User: What chemical problem does this site on a WYL domain-containing protein from Geomicrobium pose for an antibody Fv?

Target sequence: MQTILENSCVKRQKLCMIYKSESGNFTKRVVLIQTYDDRLINAWCFKSQAYRRFLRKNILAIEPVNTYG

Starting Fv sequence: VH: EVQLVESGGGLVQPGGSLRLSCAASGFTSSNINAHWVRQAPGQGLEWVAYIDTDVDVTSYADSVKGRFTISADTSKNTAYLQMNSLRAEDTAVYYCARDKLDGDGESSLGRLDYWGQGTLVTVSS VL: DIQMTQSPSSLSASVGDRVTITCRASQSINSVFAWYQQKPGKAPKLLIYSATYLQSGVPSRFSGSRSGTDFTLTISSLQPEDFATYYCQQLYLRKGIYTFGQGTKVEIK

Predicted structure:
Amino acid sequence: MQTILENSCVKRQKLCMIYKSESGNFTKRVVLIQTYDDRLINAWCFKSQAYRRFLRKNILAIEPVNTYG
Amino acid sequence: EVQLVESGGGLVQPGGSLRLSCAASGFTSSNINAHWVRQAPGQGLEWVAYIDTDVDVTSYADSVKGRFTISADTSKNTAYLQMNSLRAEDTAVYYCARDKLDGDGESSLGRLDYWGQGTLVTVSS
Amino acid sequence: DIQMTQSPSSLSASVGDRVTITCRASQSINSVFAWYQQKPGKAPKLLIYSATYLQSGVPSRFSGSRSGTDFTLTISSLQPEDFATYYCQQLYLRKGIYTFGQGTKVEIK
């Protein structure tokens, strides 16, 4: 996860994230990481066109968006 | 429709305490992402405090840190500001505000779309 | 360390004028910016979020732009209902600190 977050933050790599909210809802989001630490991520969410704060522990899956094509 | 209603303002002596409430209705999320913003008479806006119950974060302006405590009761969809050791410079209209909800019902940062009408706090001998 | 300067503090303009208000931040990395309008006795109203995005229901004569650490609100053709005080707002994402500019009062000439 650390390398994926760093690449998004530094190299502007889009990520696809599966996130469990505190309300128990599962969401799939395309994001760009703006800042992060060991607990929290601040990222731009493309669907909502806004910044959001995410708990790292609630990320169920995260991977680079494949842009080849 | 979303509504925010502040209450608990009033006249208090220096060194006193007040507790402000911000009751919300029309939100679909149980999480609270709430702000207090104040405006002294004839002055500009000053951010005071922020709470996000989804990520369990609070933050405070330096001018109120150690004296004010923001909290929330998610079962009542209500945020609170406990103000202790009040000073004359704390005299202001106190607004509560909340970030815009996205399509998933979660708050968007830095997008204070919902505001109450304010409650006046006067700190005077 | 987080500093933001809004200018001008006031201006006089006529209906139809192009009006520009600027906020300068001490840094723009890891920050989010918004613009608010406030009329006397009323709560602020969001106009522009994330520096350049127009809030739903806000007239298209309002626009936001960014050049480095300079953030600008523009009213392309001032209307009678636009005489108000305008505030920029910065969120420093790393520390979760919000800061408002000092305000710009737009008055009728």
């Amino acid at each position: 996860m650390q390398t994926i977050l760093e690449n998004s933050c530094v190299k502007r790599q889009k990520l696809c994230m599966i996130y469990k909210s505190e309300s128990g809802n599962f969401t799939k989001r395309v994001v760009l990481i703006q800042t992060y630490d060991d607990r929290l991520i601040n990222a731009w969410c493309f669907k909502s066109q806004a910044y959001r704060r995410f708990l790292r522990k609630n990320i169920l899956a995260i991977e680079p968006v494949n842009t080849y094509g | 429709e979303v509504q925010l209603v502040e209450s608990g303002g009033g006249l208090v002596q220096p060194g006193g305490s007040l507790r402000l409430s911000c009751a919300a209705s029309g939100f679909t999320s149980s999480n609270i992402n709430a702000h207090w913003v104040r405006q002294a008479p004839g002055q500009g806006l000053e951010w005071v405090a922020y709470i996000d119950t989804d990520v369990d974060v609070t933050s405070y302006a330096d001018s109120v840190k150690g004296r004010f405590t923001i909290s929330a009761d998610t079962s009542k969809n209500t945020a609170y500001l406990q103000m202790n050791s009040l000073r004359a410079e704390d005299t202001a209209v106190y607004y509560c505000a909340r970030d815009k909800l996205d399509g998933d019902g979660e708050s968007s940062l830095g997008r204070l779309d919902y505001w109450g009408q304010g409650t006046l706090v006067t700190v005077s001998s | 360390d987080i500093q933001m300067t809004q200018s001008p503090s006031s201006l006089s303009a006529s209906v139809g004028d192009r009006v520009t208000i600027t906020c300068r931040a001490s840094q723009s990395i890891n920050s989010v910016f918004a613009w608010y309008q406030q009329k006397p006795g009323k709560a602020p109203k969001l106009l522009i979020y994330s520096a350049t995005y127009l809030q739903s229901g806000v007239p298209s004569r309002f626009s936001g732009s960014r050049s480095g650490t300079d953030f600008t609100l523009t009213i392309s053709s001032l209307q009678p209902e636009d005489f108000a005080t305008y505030y920029c707002q910065q969120l420093y994402l790393r520390k979760g600190i919000y800061t408002f500019g000092q305000g710009t009062k737009v008055e009728i000439k």

Reply: The site is mostly strands, mixing positive arginines with aromatic and aliphatic side chains and a negative glutamate, so a binder must accommodate charged and greasy surfaces side by side. All structures and binding outcomes here are computed predictions, not measurements. Numbering is sequential along each chain, and each mutant is compared with the working design, the best so far.

User: Is the predicted effect of heavy-chain D102E and L109G with light-chain Y49D positive, negative or null?

Reply: Negative, with no reliable bound structure. In the starting design, heavy-chain Asp102 forms salt bridges with target Arg29 and Arg52, while Leu109 lies against target Tyr51, Arg52 and Arg53. Glycine has no side chain to fill that space, though the three changes cannot be separated.

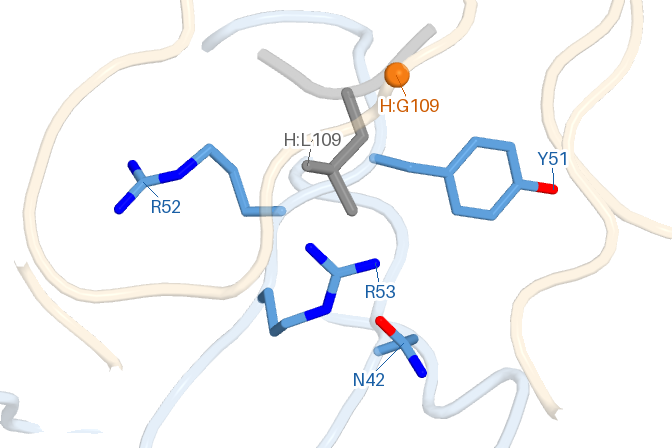
Heavy-chain L109G overlaid on the earlier pose near target Tyr51, Arg52 and Arg53, with the old side chain gray, the new orange and target residues blue. Each close-up shows one of several predicted models, with close polar atoms joined by dashes; the text goes by what most predictions agree on, which may be fewer bonds.

User: Is predicted binding lower or higher after heavy-chain D102W and D104Q with light-chain L93T?

Reply: Lower, and the pose is uncertain. Both aspartates pair with target Arg29, and their replacements are uncharged. Threonine also offers less greasy surface than light-chain Leu93, which rests on target Gln34 and Asn42.

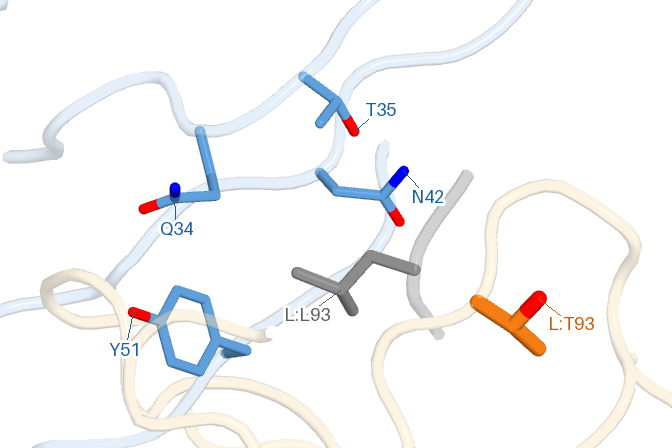
Light-chain L93T overlaid on the earlier pose near target Gln34 and Asn42.

User: Would heavy-chain D102T with light-chain N30I and S50I make a stronger or weaker candidate?

Reply: Weaker, it seems, as no convincing complex is predicted. Threonine cannot keep the salt bridges of Asp102, and isoleucines replace small polar residues touching target Thr35 and Trp44. Any of these could contribute.

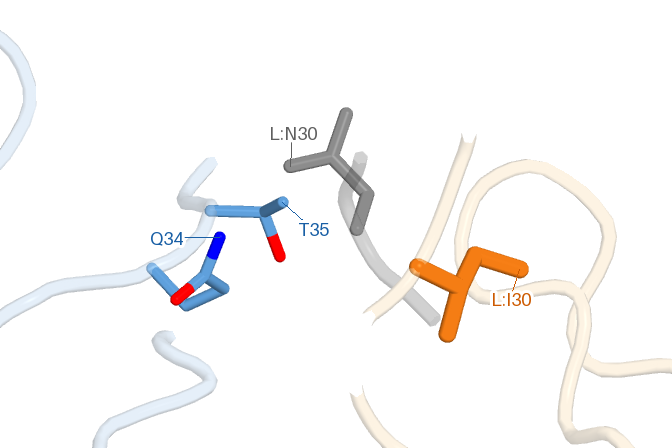
Light-chain N30I overlaid on the earlier pose near target Gln34 and Thr35.

User: Do heavy-chain D102E and L109W do anything to binding?

Reply: Yes, they are predicted to weaken it, leaving no dependable pose. Glutamate keeps the charge but may overreach the target arginines, or tryptophan may be too bulky beside target Tyr51.

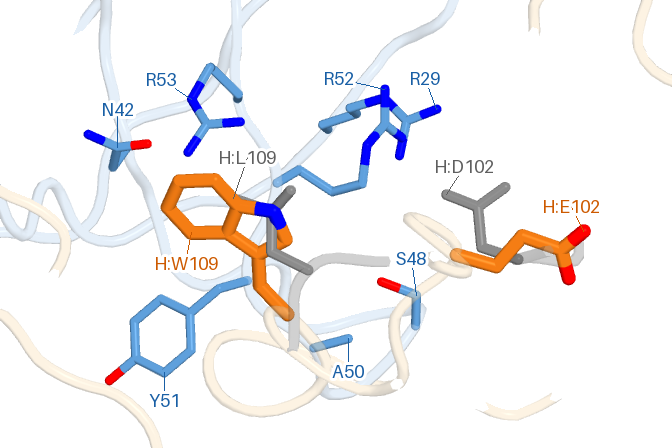
Heavy-chain L109W and D102E overlaid on the earlier pose near target Arg29, Tyr51 and Arg52.

User: With heavy-chain S30R, V57T and S107D, should we expect improvement?

Reply: No, expect a decline, with the binding mode unresolved. Ser30 and Val57 contribute little contact, and Ser107 makes a backbone hydrogen bond to target Arg52. These contacts do not explain the loss.

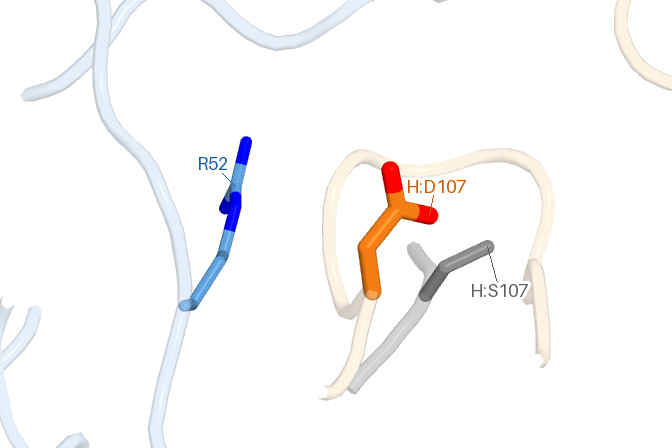
Heavy-chain S107D beside target Arg52.

User: What is the predicted effect of heavy-chain L109S alone?

Reply: Negative, and no trustworthy pose remains. Serine could still make the backbone hydrogen bond to target Tyr51, so the likely loss is leucine's nonpolar packing across target residues 51 to 53.

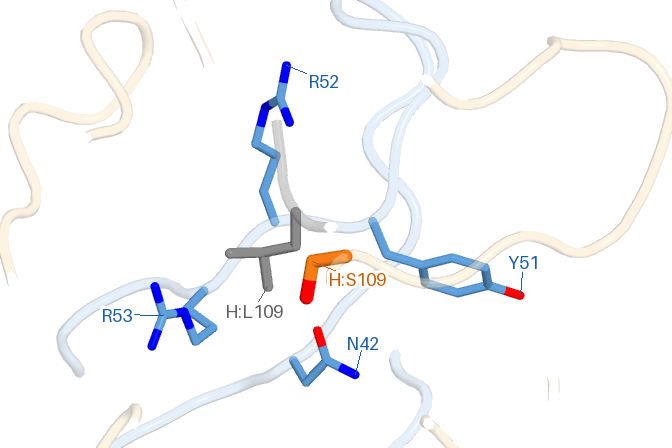
Heavy-chain L109S beside target Tyr51, Arg52 and Arg53.

User: Is modelled binding lower or higher after heavy-chain Y50F, S108V and L109F?

Reply: Neither; essentially the same. Phe109 keeps leucine's contacts and reaches target Asn42, while Val108 settles against target Ala50 and Arg52. Phe50 touches target Arg53 but loses the tyrosine's hydrogen bond to it. Gains and losses may cancel, and the working design stays.

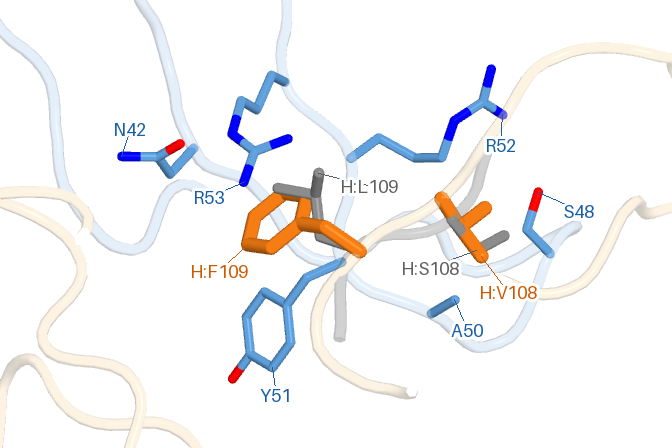
Heavy-chain L109F and S108V beside target Asn42, Ala50, Tyr51 and Arg52.

User: Would heavy-chain N31Y, V55Q and D102S give a stronger or weaker candidate?

Reply: Weaker in the prediction, which cannot place it confidently. Polar glutamine replaces a valine nestled among target Leu40, Arg53 and Leu55, and serine removes the charge at 102. Either could hurt, as could the larger residue at 31.

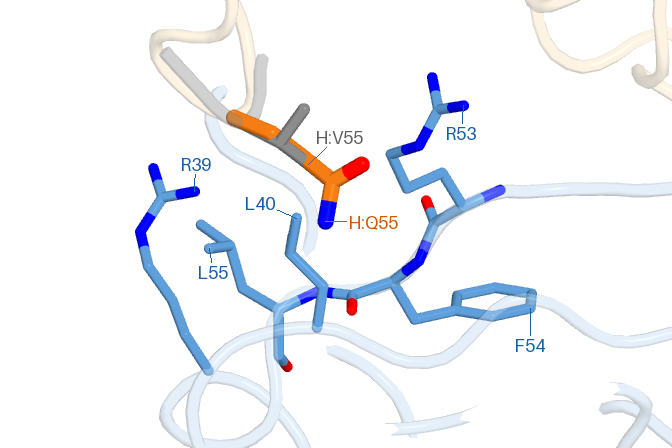
Heavy-chain V55Q overlaid on the earlier pose near target Leu40, Arg53 and Leu55.

User: Do heavy-chain N31M and V55I affect binding at all?

Reply: Yes, they weaken predicted binding, and the pose is doubtful. Asn31 only grazes target Glu22, and isoleucine adds just one carbon to Val55. That niche may be tight, but the methionine could equally be responsible.

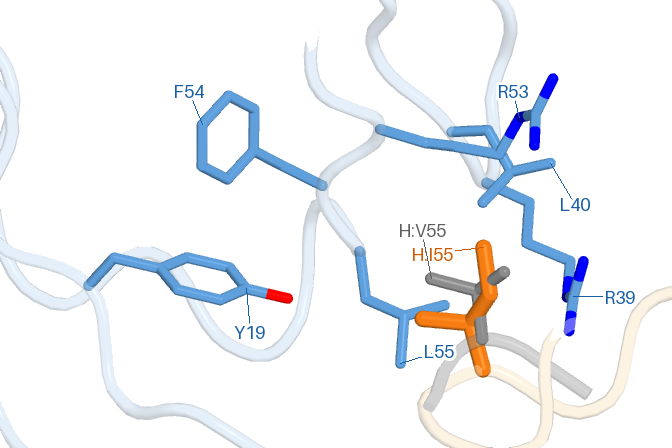
Heavy-chain V55I overlaid on the earlier pose near target Leu40, Arg53 and Leu55.

User: If we introduce heavy-chain D54Y, should we expect the binder to improve?

Reply: Yes, improvement is expected. Asp54 sits near the like charge of target Glu22. Tyrosine removes that probable repulsion, lies against target Glu22 and Leu55, and hydrogen-bonds to target Tyr19, Asn58 and the Glu22 backbone. Heavy-chain Ser29 and Asn31 also engage that glutamate. This becomes the working design.

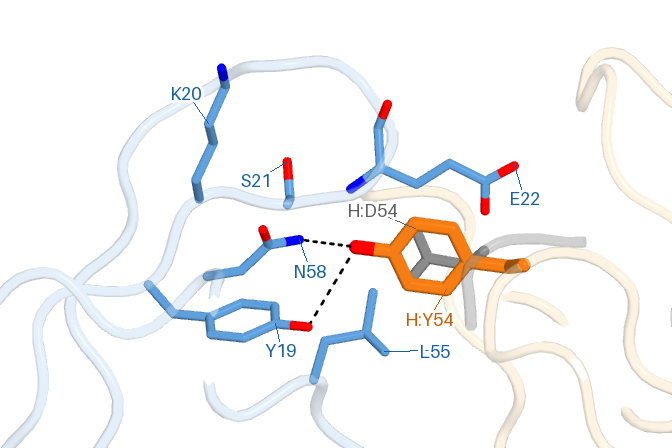
Heavy-chain D54Y beside target Tyr19, Glu22, Leu55 and Asn58.

User: Is the predicted effect of heavy-chain N31D with light-chain L93P positive, negative or null?

Reply: Strongly negative, with no credible complex. Asn31 hydrogen-bonds to target Glu22, which would tend to repel aspartate. Proline may distort the loop that holds Leu93 against target Gln34, Asn42 and Tyr51.

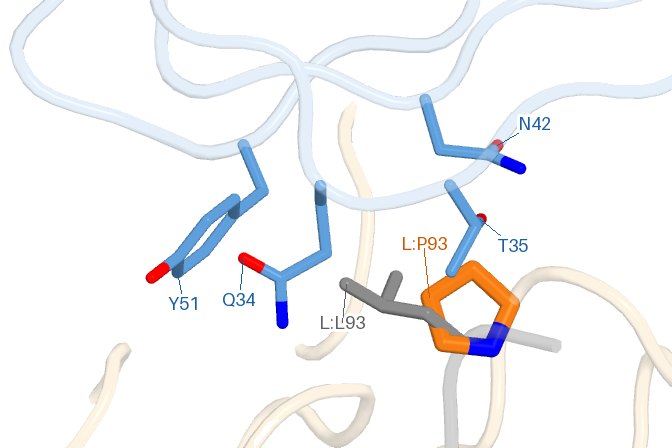
Light-chain L93P beside target Gln34, Asn42 and Tyr51.

User: Is predicted binding lower or higher after heavy-chain S30N and L109V with light-chain Y49F?

Reply: Lower. Val109 keeps the backbone bond to target Tyr51 but no longer reaches target Arg52, and light-chain Arg94 leaves target Thr35. Asn30 brushes target Glu22 and Phe49 meets target Gln49. No single cause stands out.

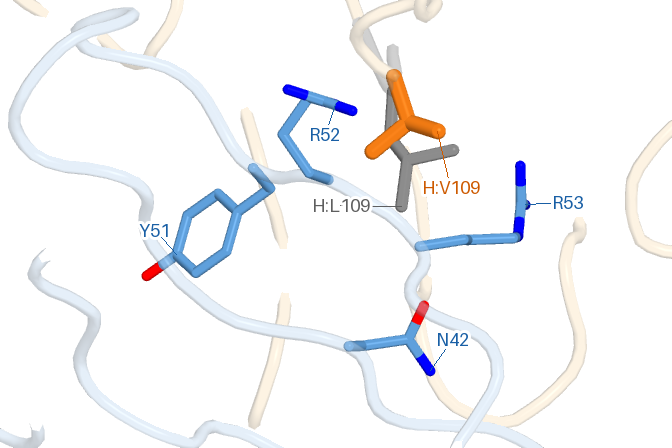
Heavy-chain L109V beside target Tyr51, Arg52 and Arg53.

User: Would heavy-chain S108F with light-chain G96S be a stronger or weaker candidate?

Reply: Stronger, the prediction suggests. Ser108 hardly meets the target, whereas phenylalanine spreads over target Ser48, Ala50 and Arg52. Ser96 adds a hydrogen bond to target Arg53 where glycine has no lasting contact. Either may help, and both join the working design.

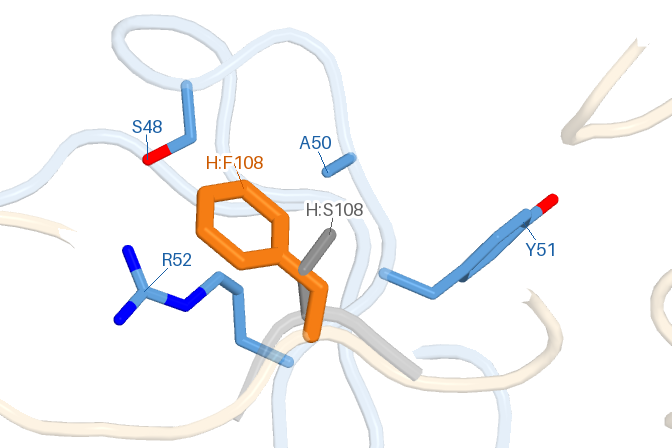
Heavy-chain S108F beside target Ser48, Ala50 and Arg52.

User: Do heavy-chain D102K, E106H and L109D do anything to binding?

Reply: Yes, they greatly weaken predicted binding. Lys102 loses the salt bridge to target Arg52, His106 loses those to target Arg29 and Arg52, and Asp109 keeps only a contact with target Tyr51. Lost charge pairing and lost packing probably combine.

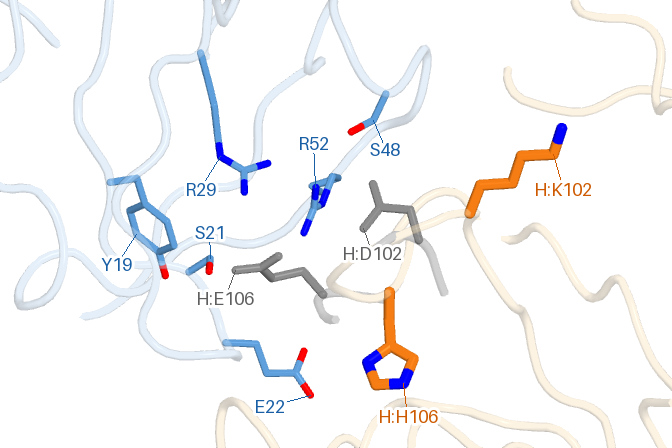
Heavy-chain E106H and D102K beside target Glu22, Arg29 and Arg52.

User: Should we expect improvement from heavy-chain Y54F with light-chain S50V?

Reply: No, expect a large decline. Phe54 still rests on target Glu22 and Leu55 but, lacking a hydroxyl, loses the hydrogen bonds to target Tyr19 and Asn58. Val50 touches target Trp44, as serine does.

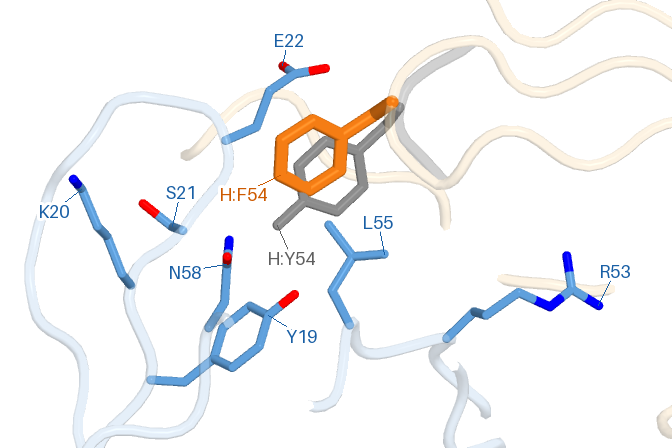
Heavy-chain Y54F beside target Tyr19, Glu22, Leu55 and Asn58.

User: What effect on affinity is predicted for heavy-chain F108I and L109V?

Reply: Essentially null. Ile108 retains only target Ala50, and Val109 gives up target Arg52, while heavy-chain Tyr50 gains a hydrogen bond to target Arg53. Smaller nonpolar residues seem tolerable in this combination, but the working design is unchanged.

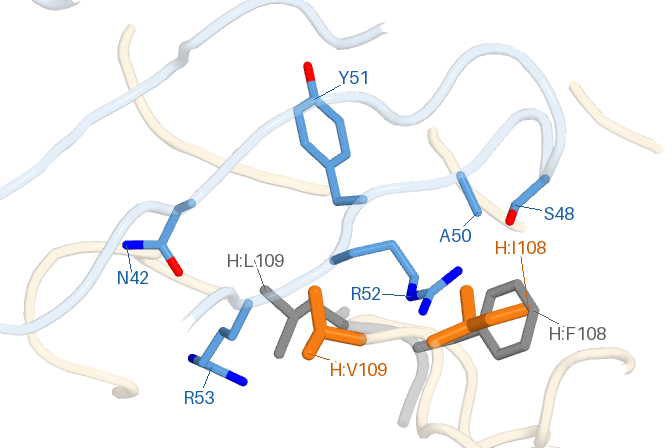
Heavy-chain L109V and F108I beside target Ala50, Tyr51 and Arg52.

User: Is modelled binding lower or higher after heavy-chain Y54F alone?

Reply: Lower. The ring stays packed, but the bonds to target Tyr19 and Asn58 vanish, suggesting that the hydroxyl matters. The steeper drop with light-chain S50V implies an additional cost from that change, which its contacts do not explain.

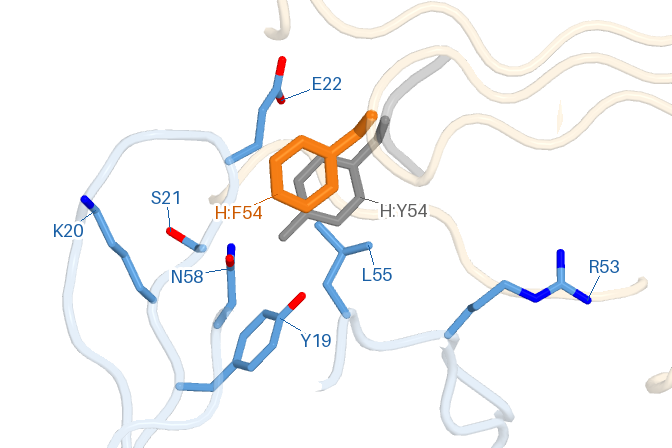
Heavy-chain Y54F beside target Tyr19, Ser21, Glu22 and Asn58.

User: Would heavy-chain E106L and S107A with light-chain N30D be stronger or weaker?

Reply: Stronger, according to the prediction. Leu106 trades salt bridges with target Arg29 and Arg52 for packing on target Phe54, while still touching target Tyr19. Heavy-chain Asp102 regains its pairing with Arg29, perhaps compensating. Ala107 keeps the backbone bond to Arg52, and light-chain Asp30 adds a hydrogen bond to target Gln34. The credit is not separable, and all three are carried forward.

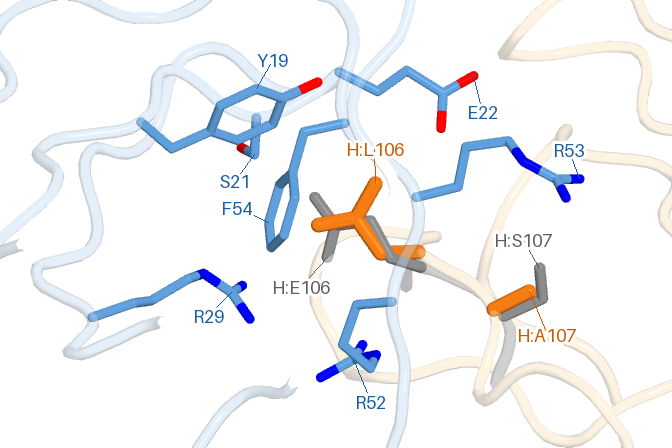
Heavy-chain E106L and S107A beside target Tyr19, Arg29, Arg52 and Phe54.

User: Which design is best overall?

Reply: That one, with a confidently modelled interface and far better predicted binding than the start. It carries heavy-chain D54Y, E106L, S107A and S108F, plus light-chain N30D and G96S.

Final sequence: VH: EVQLVESGGGLVQPGGSLRLSCAASGFTSSNINAHWVRQAPGQGLEWVAYIDTYVDVTSYADSVKGRFTISADTSKNTAYLQMNSLRAEDTAVYYCARDKLDGDGLAFLGRLDYWGQGTLVTVSS VL: DIQMTQSPSSLSASVGDRVTITCRASQSIDSVFAWYQQKPGKAPKLLIYSATYLQSGVPSRFSGSRSGTDFTLTISSLQPEDFATYYCQQLYLRKSIYTFGQGTKVEIK

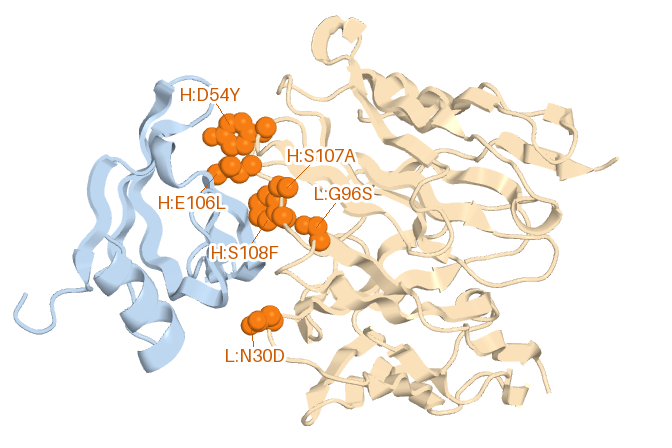
The final complex, with the target pale blue, the binder pale orange and changed side chains as orange spheres.

User: What does this target want from a binder?

Reply: The clearest predicted preferences are both in the heavy chain: tyrosine at 54, packing and hydrogen-bonding beside target Tyr19 and Asn58, and a nonpolar residue such as leucine at 109, against target Tyr51.

From combined changes, the predictions more tentatively favor heavy-chain aspartates at 102 and 104 facing the target's arginines, valine at 55, and hydrophobic residues at 106 and 108. In the light chain, they favor leucine at 93, with Asp30 and Ser96 hydrogen-bonding to target Gln34 and Arg53.

They argue against negative charge near target Glu22 and, in the heavy chain, against dropping the hydroxyl at 54, making 109 polar, or replacing Asp102, although that residue never changes alone.